# Minibinder variants against a DUF1840 domain-containing protein

The target was a DUF1840 domain-containing protein from Pseudomonadota.

Target sequence: MGIVKFKSKAAGDIVMFKSNADQLFRIMGIEPSERGVIEPRDLAHAHAQLVAAVNAERMARAENPIDEDELSAEEKIALKNHVGLEQRAYPLLKMLEEAAKKEVDVHWGF

Starting minibinder, the initial reference: SIELFVDIIPKDEEFFKGFKRLVEQIAKKLGEKDYEDAERILNELIKYLEENEEKVVEVNIYLYDN

The predicted pose of the binder on its target:
């Protein structure tokens, strides 16, 4: 299985590769699974965990900026193709926030 | 209204042409408010992605209701 589709009554569907979804699950403290739910009472915590990880990545990059002049051609191509945690997490952060406000769940695999 | 947002880094141009056609069909059905057909075509797009996973670096697809 290579794709995870997140669903909630509070937001439109989100589709991403399972490997990326698994990264987000681990950050939220949720065991990666093909089918699951985040109940309304747990949404704020899941959201806070993702925000904390995004902020940590943002701070780490600000303290250790990449000097592109020191990169090889191959390293520059890899950098262009890199998707950071903030970009990857953004749609799910919005879904968790809205679902928490509306007191509805977030689920996948059903 | 429901809008479709797509972030993708493809490795293969023929794959990307097919991907774009499916995205355009979903967008058309969303504009027509034919949500049953939009969902059906989204499932086709998911299958197309699963069949071509090696041709894609990264994908994020999401629906937004504004």
């Amino acid at each position: 299985m290579g794709i995870v589709k997140f669903k909630s009554k509070a937001a439109g569907d989100i589709v991403m590769f399972k490997s990326n979804a698994d990264q987000l699950f681990r950050i939220m403290g949720i065991e990666p699974s093909e089918r699951g739910v985040i109940e309304p009472r747990d949404l704020a915590h899941a959201h806070a965990q993702l925000v904390a990880a995004v902020n940590a990545e943002r701070m780490a990059r600000a303290e250790n900026p990449i000097d592109e002049d020191e990169l090889s051609a191959e390293e520059k191509i890899a950098l262009k193709n890199h998707v950071g945690l903030e970009q990857r997490a953004y749609p799910l952060l919005k879904m968790l926030e809205e679902a928490a406000k509306k007191e509805v769940d977030v689920h996948w695999g059903f | 209204s429901i809008e479709l947002f797509v972030d993708i880094i493809p490795k293969d141009e023929e794959f990307f042409k097919g991907f774009k056609r499916l995205v355009e069909q979903i967008a058309k059905k969303l504009g027509e408010k034919d949500y049953e057909d939009a969902e059906r075509i989204l499932n086709e797009l998911i299958k197309y992605l699963e069949e071509n996973e090696e041709k894609v670096v990264e994908v994020n697809i999401y629906l937004y209701d504004n």

All structures and binding outcomes described here were computed, not measured.

## Contacts around target Phe17 and Val15

The first mutation, E53P, replaced a binder loop glutamate that rested against target Phe17. With it in place, the binder was predicted to underperform the reference by a wide margin. No reliable bound arrangement emerged, possibly because proline restricted the backbone of the loop leading into the second strand.

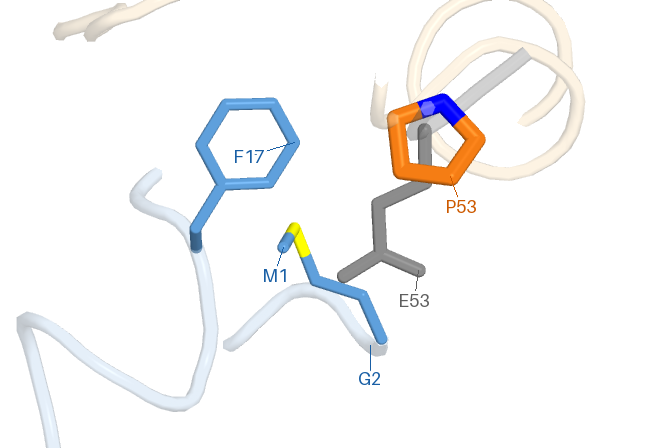
E53P is shown near target Met1, Gly2 and Phe17, with the old side chain gray, the new one orange and target residues blue. Throughout, dashed lines are the polar contacts of just the one model drawn; a bond that most other predictions lack is treated as absent in the text.

V59Y enlarged a valine in the binder's second strand that also lay against target Phe17. Introducing it sharply lowered predicted binding. The complex could no longer be modelled with confidence, suggesting that a bulky ring with a polar tip did not suit this nonpolar site.

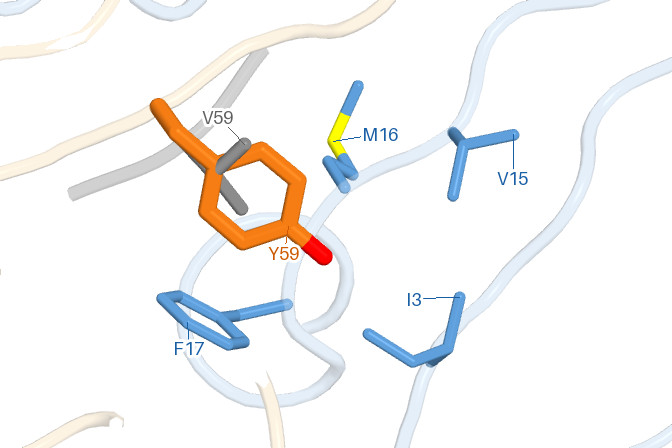
V59Y is shown with target Ile3, Val15, Met16 and Phe17.

Further along that strand, I61K altered a residue whose backbone was hydrogen-bonded to that of target Val15. Carrying it, the binder was expected to bind far worse than the reference. Its placement became uncertain. Lysine can make the same backbone bond, so the cost probably came from putting a long, charged side chain in nonpolar surroundings.

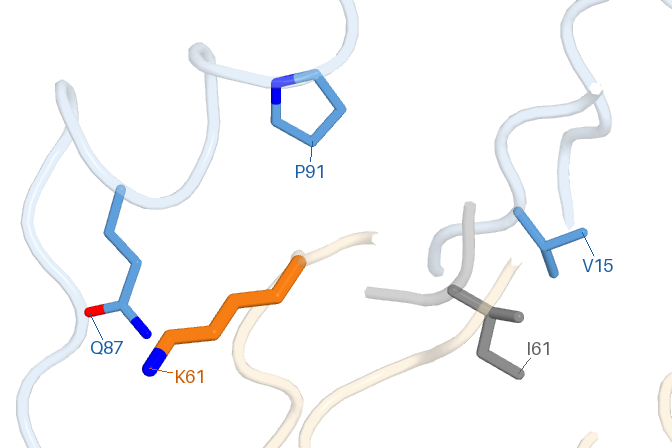
The I61K variant is laid onto the reference pose beside target Val15, Gln87 and Pro91.

## The binder's second helix and first strand

E39P removed a glutamate in the second helix that formed a salt bridge with target Lys5 but sat near the like charge of target Asp13. Computed binding was about equal to that of the reference, and the mutation was not kept. Pro39 made no stable target contact, while binder Asn43 lost its hydrogen bond to target Lys5 and binder Leu49 its contact with target Ile3. Relief from repulsion may have offset these losses.

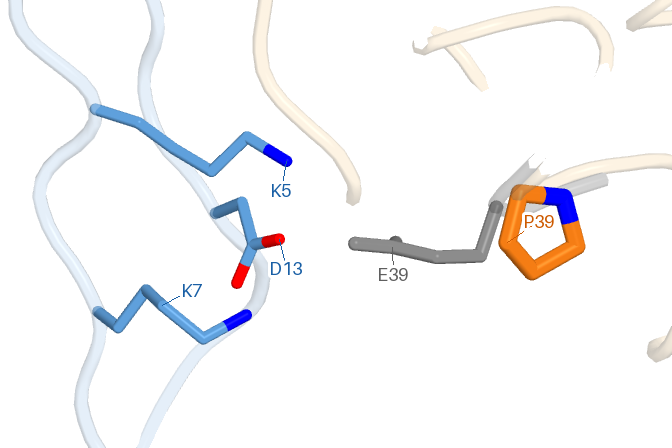
E39P is shown with target Lys5, Lys7 and Asp13.

In the same helix, L49F replaced the leucine lying against target Ile3. The predicted result was a large loss of binding relative to the reference. No dependable complex was obtained, perhaps because the rigid ring could not fit where leucine had.

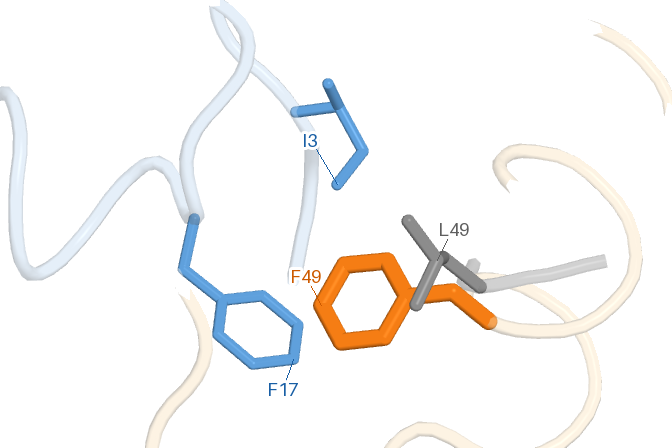
L49F is shown with target Ile3 and Phe17.

D7R reversed the charge of a first-strand aspartate that only grazed target Gln87. Once it was introduced, the modelled interaction persisted essentially unaltered, and the reference stood. Arg7 reached target Val83, but this contact apparently added little.

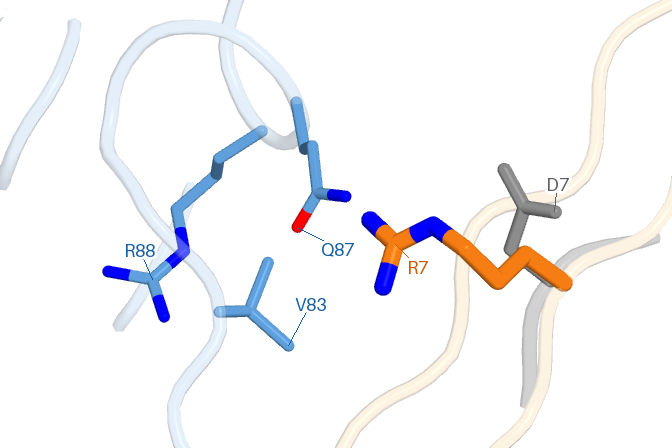
D7R is shown with target Val83, Gln87 and Arg88.

## The paired strands

I61F placed an aromatic ring on the binder residue whose backbone paired with target Val15. With this mutation, the binder was predicted to fall short of the reference. Its position on the target was poorly defined. Since phenylalanine is also nonpolar, the site seemed to require isoleucine's compact shape as well as its hydrophobicity.

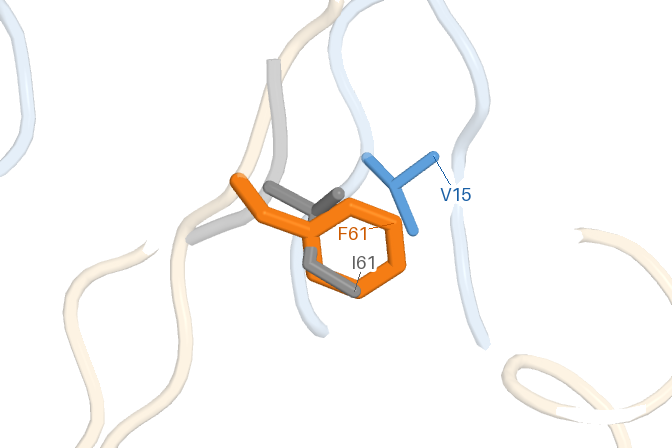
I61F is shown with target Val15.

L63H changed a second-strand leucine that lay against target Gly12 and Asp13 and shared backbone hydrogen bonds with both. Introducing it greatly reduced computed binding. No trustworthy binding mode remained, and the more polar histidine may have been a poor cover for the paired backbones.

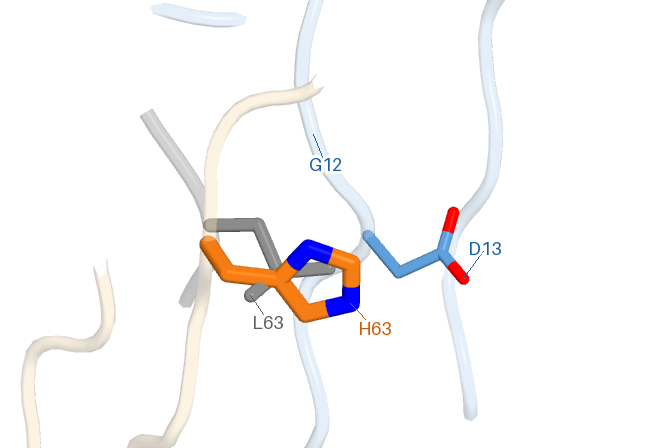
L63H is shown with target Gly12 and Asp13.

Y62W exchanged the neighbouring binder tyrosine, which contacted target Ile14 and Pro91. Carrying tryptophan, the binder was predicted to bind better, and this variant became the reference. Trp62 met the same target residues, so its broader ring probably covered that hydrophobic patch more fully.

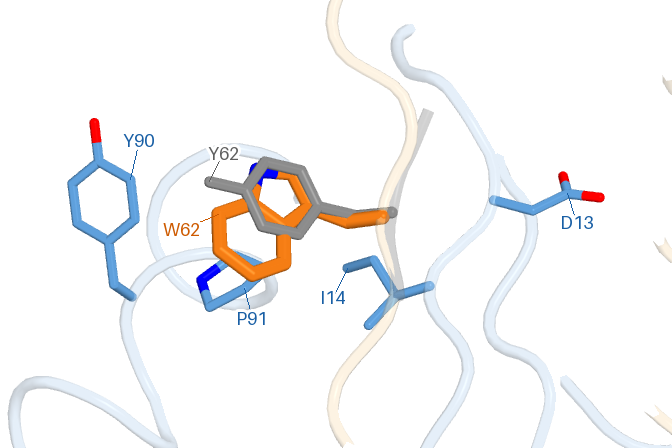
Y62W is shown with target Asp13, Ile14, Tyr90 and Pro91.

L63F was made on this background, where binder Leu63 touched target Gly12 and shared a backbone hydrogen bond with target Asp13. Predicted binding was far better than that of the reference, and Y62W+L63F was carried forward. Phe63 kept the bond and lay across both target residues. Leucine had touched both in the starting design, so contacts alone did not explain the size of the gain. A flat, nonpolar ring may suit the surface left open by glycine better than branched leucine or polar histidine does.

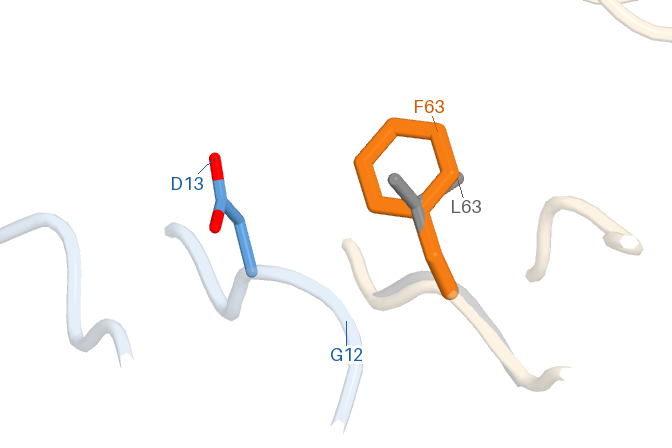
L63F is shown with target Gly12 and Asp13.

## The helix facing target Lys5 and Asp13

E39D shortened the binder glutamate that now only brushed target Lys5 and Lys7. The computed result was approximate parity with the reference, which was retained. Asp39 sat near the negative charge of target Asp13, and binder Trp62 lost a contact with target Tyr90. As with proline, the outcome suggested that position 39 contributed little overall.

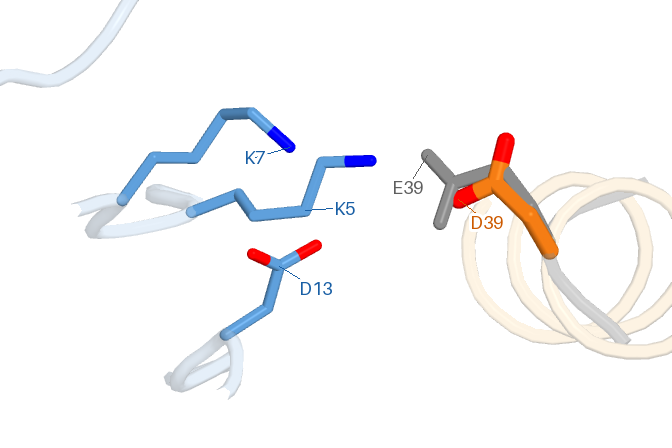
E39D is shown with target Lys5, Lys7 and Asp13.

One helical turn along, L42M replaced a leucine in marginal contact with target Lys5, Asp13 and Val15. Once it was introduced, the predicted interaction weakened, so leucine was kept. Met42 settled against target Val15, which did not account for the loss. The more flexible methionine may have supported the binder's own packing less well.

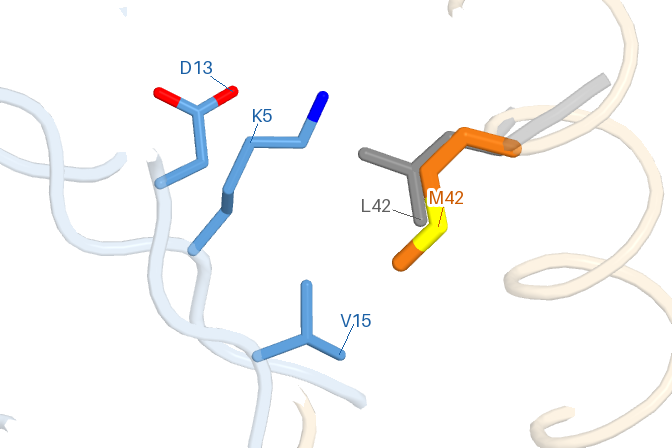
L42M is shown with target Lys5, Asp13 and Val15.

## The binder's strands, from target Gln87 to Val15

E58F replaced a second-strand glutamate that hydrogen-bonded to target Asn20, touched target Val83 and formed a salt bridge with target Arg88. With it in place, the binder was predicted to outbind the reference, and Y62W+L63F+E58F took over that role. Phe58 lay against target Val83, Gln87 and Arg88. Binder Asp7 gained contact with target Gln87, binder Leu49 met target Phe17, and binder Asn60 hydrogen-bonded to the backbone of target Gln87, although binder Ile9 left target Asn81. Polar interactions compete with water, so covering valine and the aliphatic parts of glutamine and arginine, together with these adjustments, plausibly outweighed the lost bonds.

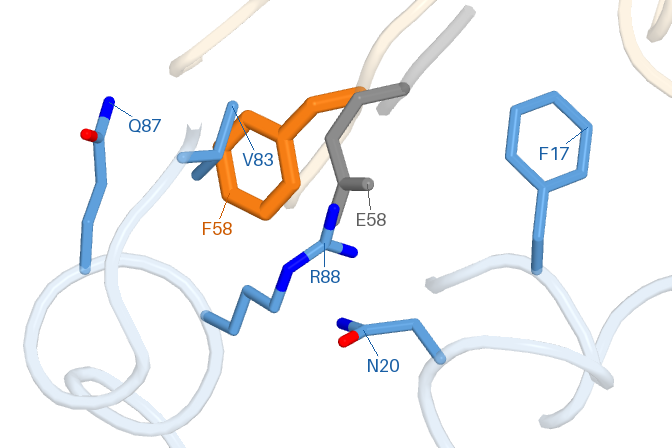
E58F is shown with target Phe17, Asn20, Val83, Gln87 and Arg88.

V57L lengthened the adjacent binder valine, which touched target Asn81. Introducing it left predicted binding about the same, and it was not adopted. Leu57 also reached target Val83, perhaps to little effect because binder Phe58 already covered that residue.

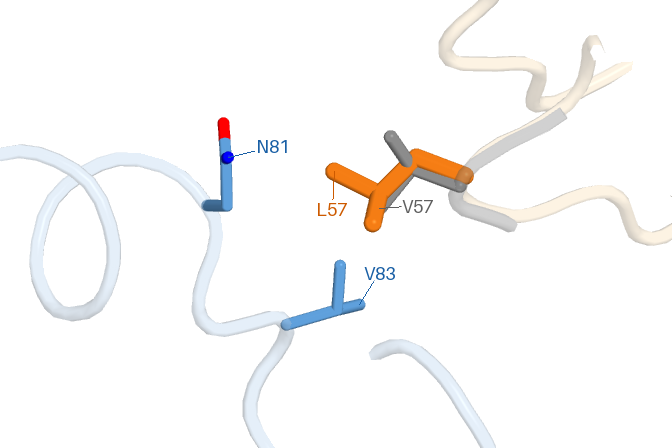
V57L is shown with target Asn81 and Val83.

D7S trimmed the first-strand aspartate, which now both rested against target Gln87 and hydrogen-bonded to it. Carrying serine, the binder was expected to bind much like the reference, which remained unchanged. Ser7 kept only the hydrogen bond, implying that neither the packing nor the negative charge was essential.

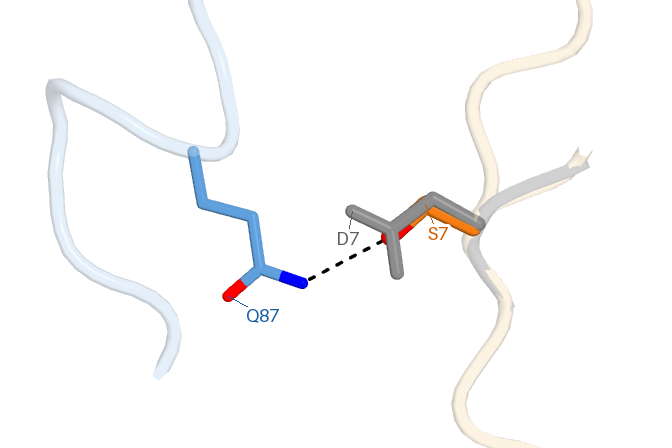
D7S is shown with target Gln87.

I61Y substituted tyrosine for the binder isoleucine paired by its backbone with target Val15. Computed binding was far worse than that of the reference. Tyr61 kept the backbone bond and pressed against target Val15, but binder Ile46, Leu49 and Phe63 lost their packing against target Val15, Ile3 and Asp13, respectively. The larger side chain probably wedged the surfaces apart, consistent with the predicted losses for lysine and phenylalanine.

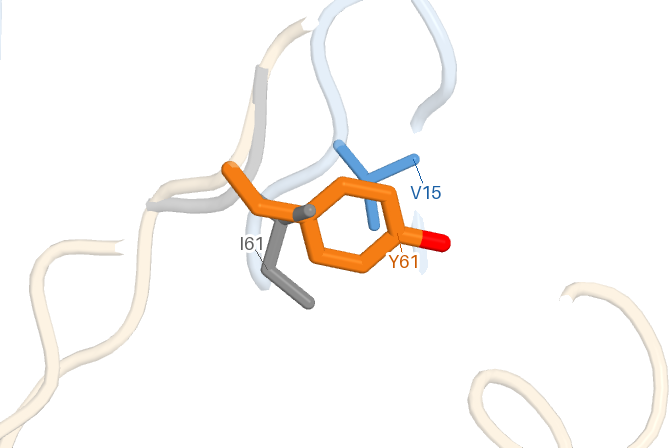
I61Y is shown with target Val15.

## The interface as a whole

The best variant was Y62W+L63F+E58F, which had a confidently modelled interface and was predicted to bind far better than the starting design.

Final sequence: SIELFVDIIPKDEEFFKGFKRLVEQIAKKLGEKDYEDAERILNELIKYLEENEEKVVFVNIWFYDN

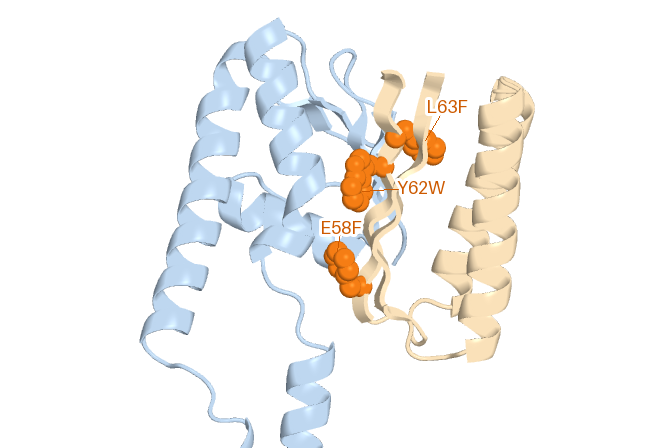
The final complex is shown with the target pale blue, the binder pale orange and side chains that differ from the start as orange spheres.

The predictions favored a binder strand that paired with the target backbone at Gly12, Asp13 and Val15 and placed aromatic rings at particular sites. These were Phe58 against target Val83, Gln87 and Arg88, Trp62 against target Ile14, Tyr90 and Pro91, and Phe63 across target Gly12 and Asp13. Binder Asn60, which was never varied, added hydrogen bonds to the backbone of target Gln87 and Arg88.

Around target Ile3, Val15 and Phe17, the predictions instead favored the binder's compact aliphatic Leu42, Leu49, Val59 and Ile61, accompanied by the untested Ile46 and Val56. They argued against aromatic rings at binder positions 49, 59 and 61, and against lysine at 61, histidine at 63, methionine at 42 and proline at 53. Binder positions 7, 39 and 57 tolerated the mutations tried, without predicted benefit.